Target, a bacterial single-stranded DNA-binding protein: MNSVSLTGYLVANIESTEKGFVNFLLIAPRSASPGGTPRTDAIPCSCSGSEAAFAKAYLKKGSNIKVTGSIRVYGKEWCVNVNKISIGT

Starting design, a 92-residue minibinder: SPRPLTDDDLRRVIRRAPKGLSDEEYERIARRIIERVEESGQDFEDVLAMMYTIMMRMYNKGGGMSDEEMMAVFRFLRILVRVYNEWREENN

The binder met the target with its third and fourth helices. Helix 3 ran from target Y9 and K61, across V11 and the strand carrying N23 to L25, to the loop spanning E15 to F21. Helix 4 lay against target Y74, E77 and W78, crossed A42 and P44, and reached the loop from T37 to R39. All structures and binding effects here came from computation, not measurement. Each candidate was built on the best design so far, called the current lead, and compared with it.

## Candidate 1: M71L

Binder M71, in helix 4, rested against target Y74, E77 and W78. With M71L, predicted affinity was essentially unchanged, and the starting design remained the current lead. Leucine still touched target Y74 and E77 but no longer reached W78, which suggested that this contact was dispensable.

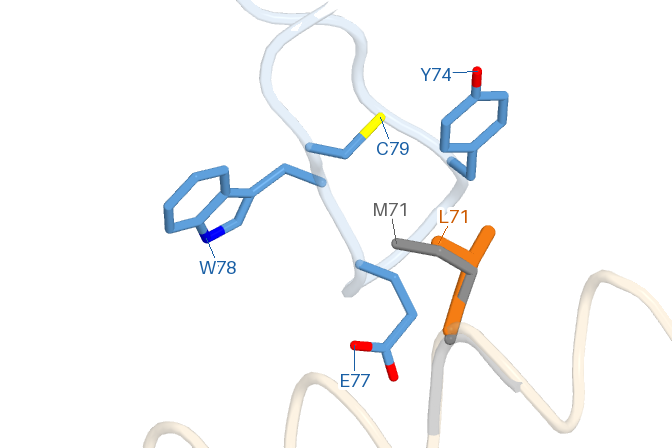
M71L, with the old side chain in gray, the new one in orange, and target Y74, E77, W78 and C79 in blue. In every panel, a dashed line is a polar contact in that particular model; the text goes by what most predictions agree on, which may be fewer bonds.

## Candidate 2: L48Q

L48Q put a polar amide in helix 3, where leucine had packed against target V11. The candidate underperformed in silico. Glutamine only grazed target V11 and I27, and binder Y52 also lost contact with V11. This nonpolar patch probably offered little to compensate an amide for leaving water.

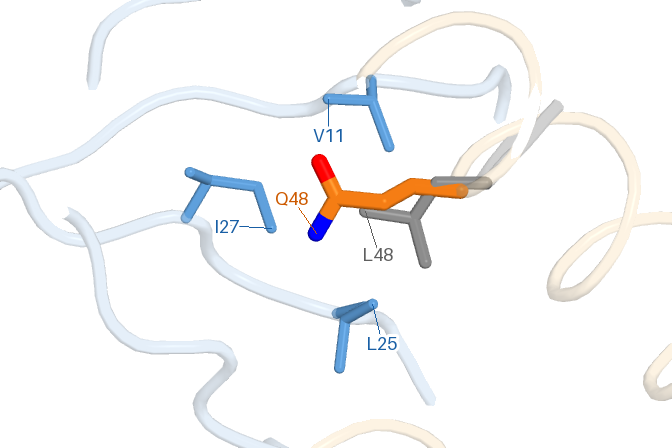
L48Q beside target V11, L25 and I27.

## Candidate 3: N60E

Binder N60, in helix 3, hydrogen-bonded to target T17, lay against it, and also bonded to the backbone of target S16. Predicted affinity fell with N60E. Glutamate preserved the T17 interactions but lost the bond to S16. A likely reason was that asparagine can donate a hydrogen bond to a backbone carbonyl, whereas a charged carboxylate can only accept.

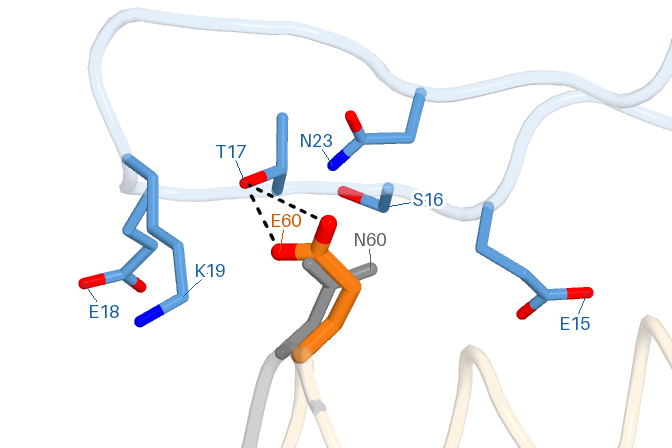
N60E with target E15 through K19 and N23.

## Candidate 4: N85D

N85D exchanged an amide for an acid in helix 4, where asparagine touched target R39 and hydrogen-bonded to the backbone of T40. Predicted affinity held level, and the edit was not kept. Aspartate made the same contacts, although binder V81 lost touch with target D41. This backbone bond apparently needed only an acceptor oxygen, which either residue could supply.

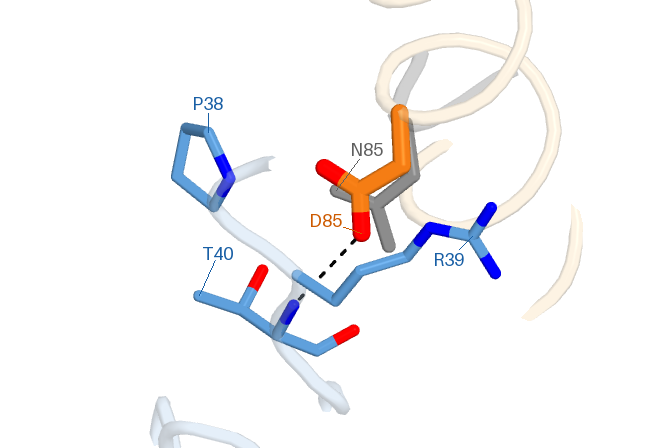
N85D next to target P38, R39 and T40.

## Candidate 5: N60V

N60V replaced the binder amide that bonded to target S16 and T17 with a branched, nonpolar side chain. It underperformed the current lead in silico. Valine made only glancing contact with S16, and helix 4 lost packing against target D41 and A42. Its side chain cannot hydrogen-bond, which probably left the target loop unanchored.

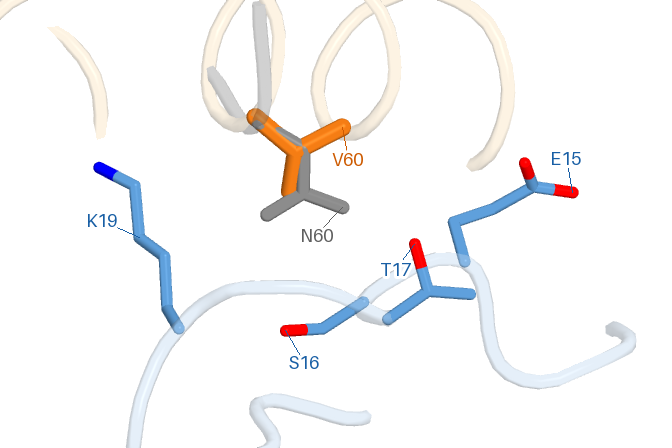
N60V among target E15, S16, T17 and K19.

## Candidate 6: R57L

Binder R57, in helix 3, lay along target E15 and formed a salt bridge with it. R57L lowered predicted affinity. Leucine still packed against E15 but had no charge to pair with it. Contacts shifted elsewhere too, with binder Y59 leaving target F21, but the simplest reading was that packing could not replace the salt bridge.

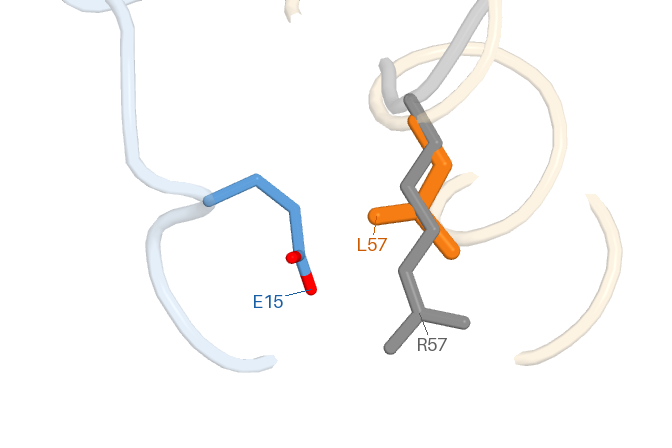
R57L opposite target E15.

## Candidate 7: R57N

R57N put a short, neutral, polar residue in place of the same arginine, the binder's salt-bridge partner for target E15. Predicted affinity fell. Asparagine scarcely reached E15, while the rest of the interface stayed as it was. Polarity alone seemed insufficient without arginine's length and positive charge.

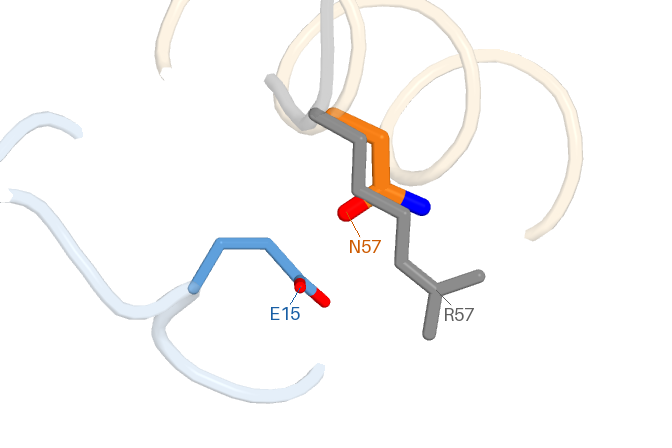
R57N shown with target E15.

## Candidate 8: E45P

Binder E45, in helix 3, leaned on target Y9 and hydrogen-bonded to it. The E45P candidate underperformed in silico. Proline gave up Y9 and only brushed target V11, while farther along the helix binder R57 and Y59 lost packing against target E15 and F21, respectively. Losing Y9 was the likely cost, and proline's constrained backbone may also have altered how the helix sat.

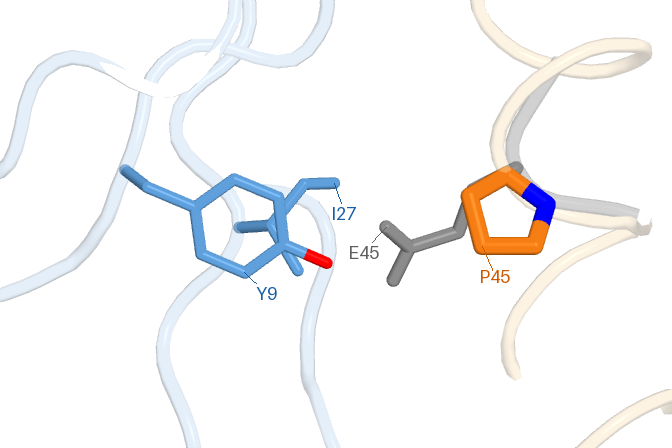
E45P near target Y9 and I27.

## Candidate 9: N60D

N60D kept the shape of the binder asparagine that bonded to target S16 and T17, but made it an acid. Predicted affinity dropped. Aspartate stayed against T17 yet hydrogen-bonded to neither residue. Glutamate, valine and aspartate had all lost the S16 backbone bond, pointing to the amide's donor group as the feature that mattered.

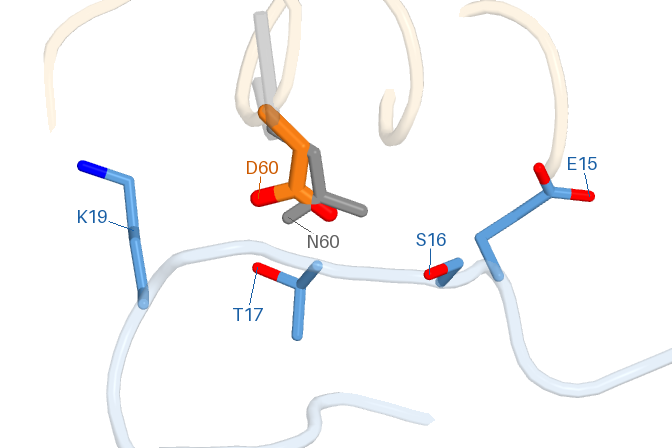
N60D alongside target E15, S16, T17 and K19.

## Candidate 10: Y52R

Binder Y52, midway along helix 3, nestled among target V11, A12, F24 and L25 and hydrogen-bonded to the backbone of N23. With Y52R, predicted affinity fell sharply. The complex could not be modelled reliably, so arginine's contacts were unknown. A flexible, charged side chain was presumably a poor substitute for an aromatic ring on this largely hydrophobic surface.

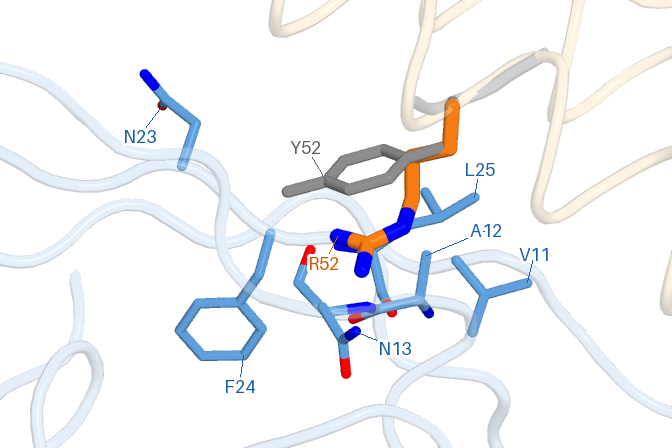
Y52R laid onto the earlier design's pose, with target V11 to N13 and N23 to L25.

## Candidate 11: E86D

E86D shortened an acidic side chain in helix 4 that had made no consistent contact with the target. The candidate outperformed the starting design in silico and became the current lead, so D86 was carried forward. Aspartate formed a salt bridge with target R39, and binder E89, already paired with that arginine, now packed against it as well. The shorter side chain probably held its charge in a better position, with less flexibility to lose on binding.

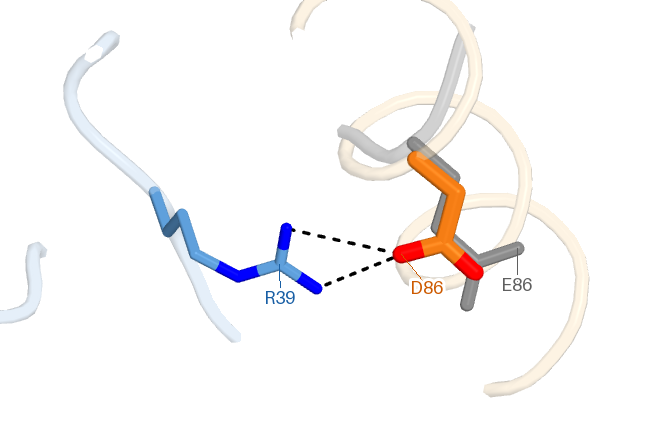
E86D beside target R39.

## Candidate 12: A49K

Binder A49, in helix 3, set its methyl group against target V11. A49K brought a large fall in predicted affinity. Lysine touched target V11 and K61, and binder R57 lost its packing against target E15. The long side chain probably crowded a closely fitting spot, and its positive charge near K61 may have added to the cost.

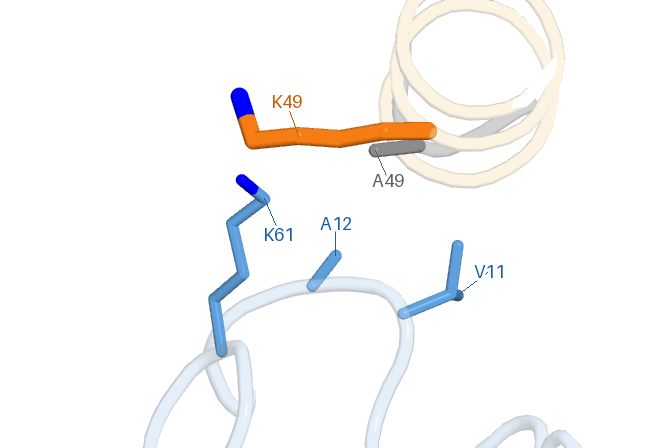
A49K with target V11, A12 and K61.

## Candidate 13: R57A

R57A cut the binder side chain that paired with target E15 back to a methyl group. In silico, it underperformed the current lead. Alanine made no lasting contact with the target, and no other contacts changed. Taken with leucine and asparagine, this supported the salt bridge as the position's main contribution.

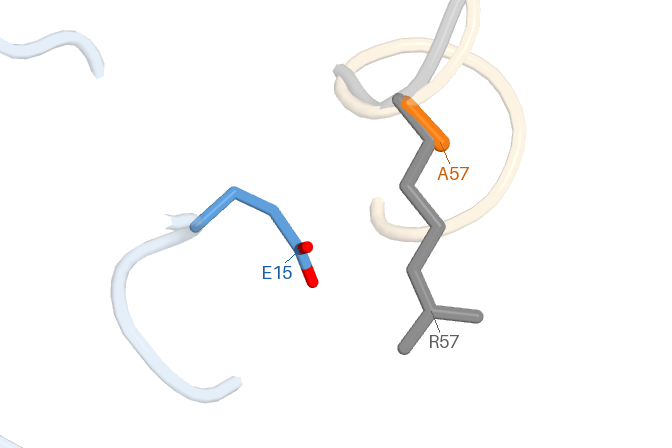
R57A across from target E15.

## Candidate 14: A49I

A49I added uncharged bulk where the binder's alanine met target V11. Predicted affinity fell steeply. No dependable bound arrangement emerged, so isoleucine's contacts could not be read. Since a hydrophobic residue and a charged one had both fared so poorly, size seemed the main constraint, perhaps because helix 3 had to pass very close to the target here.

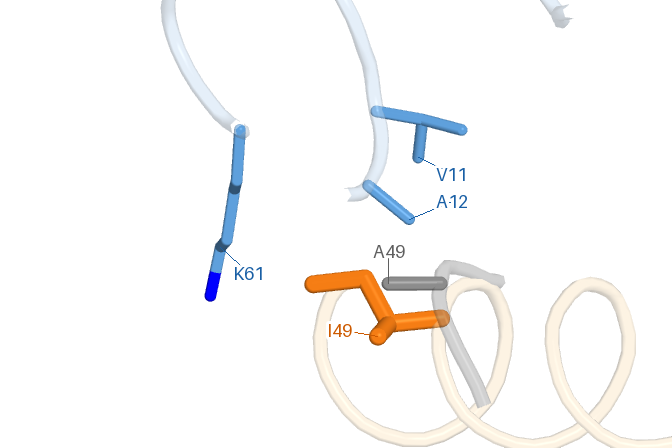
A49I near target V11, A12 and K61.

## Candidate 15: R78Q

In the current lead, binder R78 in helix 4 touched target A42 and W78 and formed a salt bridge with E77. R78Q performed about equally in silico and was not carried forward. Glutamine lost the salt bridge but kept the packing, added target P44 and hydrogen-bonded to the backbone of A42. Elsewhere, binder F74 gained contact with target N23, and binder Y52 lost a bond to the backbone of target F24. The gains and losses plausibly cancelled.

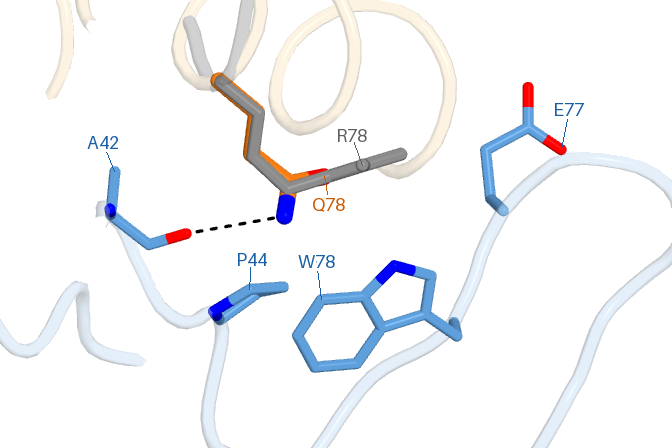
Binder edit R78Q among target A42, P44, E77 and W78.

## Candidate 16: R88Y

Binder R88, late in helix 4, lay against target T37 and hydrogen-bonded to the backbone of P38 in the current lead. Predicted affinity declined with R88Y. Tyrosine merely skimmed target R39, and binder N92 and Y52 lost their hydrogen bonds to target T37 and F24, respectively. The rigid ring probably could not reach the loop backbone as the flexible arginine had.

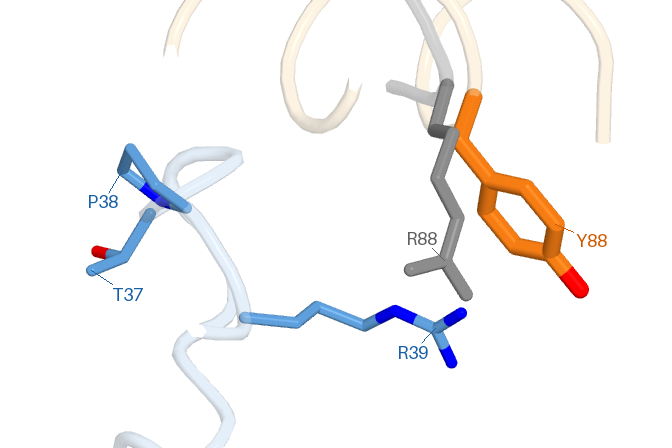
R88Y next to target T37, P38 and R39.

## Candidate 17: R88G

R88G removed the binder side chain that engaged target T37 and P38. This candidate underperformed in silico. Glycine hardly met T37, the salt bridge from binder D86 to target R39 disappeared, and binder R78 lost contact with target A42. As with tyrosine, the lost hold on the loop was the likely cause, and glycine may also have loosened the helix.

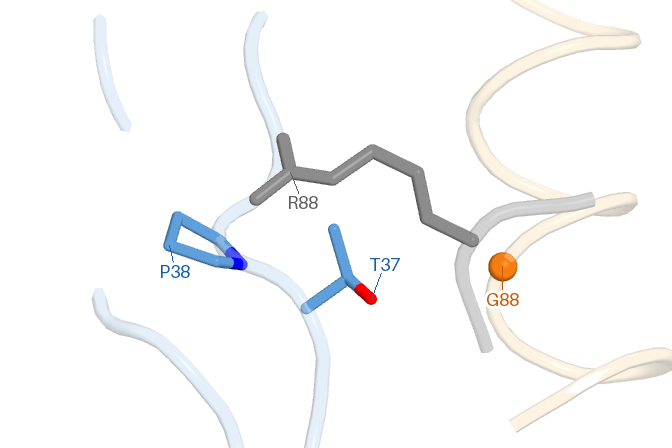
R88G with target T37 and P38.

## Candidate 18: L48W

L48W placed a large aromatic ring where the binder's leucine had rested on target V11. It underperformed the current lead in silico by a wide margin. The binder's placement was too uncertain to assign new contacts. Tryptophan was probably too big for the space, and together with the glutamine result this suggested a need for a nonpolar side chain of moderate size.

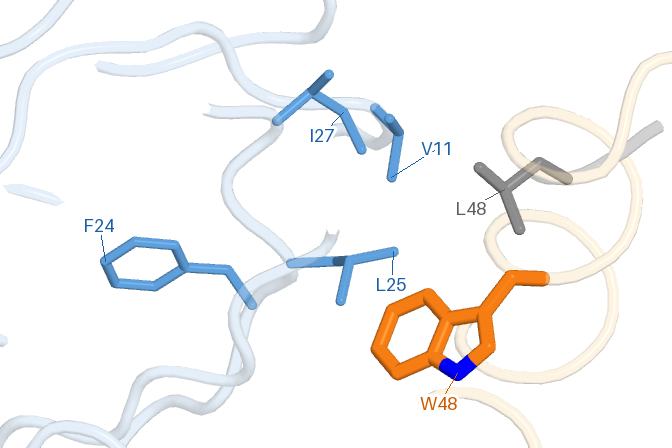
L48W among target V11, F24, L25 and I27.

## Candidate 19: F74M

Binder F74, in helix 4, packed against target L25 and P44 in the current lead. Predicted affinity rose with F74M, and the edit was kept. Methionine retained only P44. Binder Y52 lost its contact with target A12 and its bond to the N23 backbone, and binder M71 lost target W78. These losses did not explain the improvement, though a slimmer, more flexible side chain may have relieved strain.

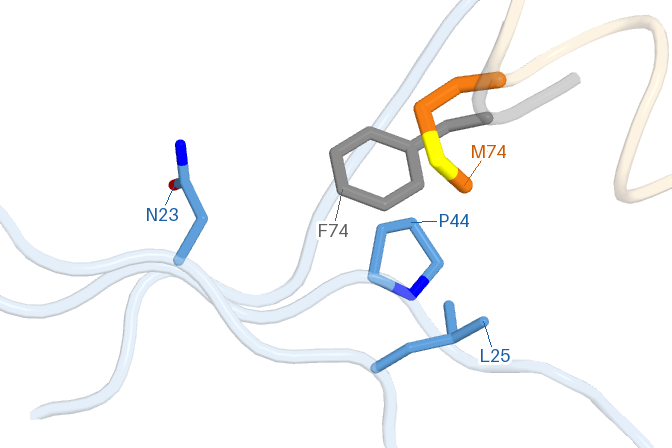
Binder edit F74M beside target N23, L25 and P44.

## The resulting design

The best design overall was E86D+F74M, which outperformed the starting design in silico and had a confidently predicted interface.

Final sequence: SPRPLTDDDLRRVIRRAPKGLSDEEYERIARRIIERVEESGQDFEDVLAMMYTIMMRMYNKGGGMSDEEMMAVMRFLRILVRVYNDWREENN

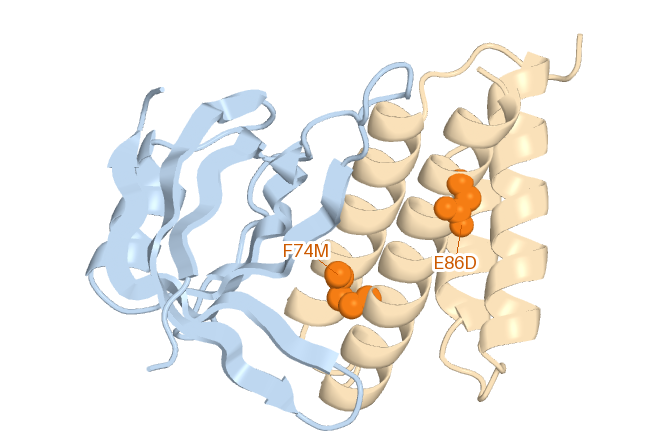
The whole final complex, with the target in pale blue, the binder in pale orange, and the changed side chains, M74 and D86, as orange spheres.

On helix 3, the predictions favored a close, largely nonpolar fit over target V11, A12, F24 and L25. That meant a medium-sized hydrophobic residue at binder L48, a very small one at A49 and an aromatic one at Y52. Adding bulk at 48 or 49, or putting arginine at 52, caused the largest falls in predicted affinity, and a polar residue at 48 was also disfavored. Around this patch, the predictions favored specific polar partners: binder E45 for target Y9, the long, positive binder R57 for target E15, and the amide of binder N60 for target S16 and T17. Proline at 45, shorter neutral residues at 57, and acids or valine at 60 all underperformed in silico.

On helix 4, the predictions tolerated leucine at binder position 71, glutamine at 78 and aspartate at 85, each tried separately. They favored methionine over phenylalanine at 74, against target P44, and a short acid at 86 that joined binder E89 at target R39. At binder position 88 they favored arginine, long enough to hold target T37 and the P38 backbone, and argued against either a rigid tyrosine ring or a glycine.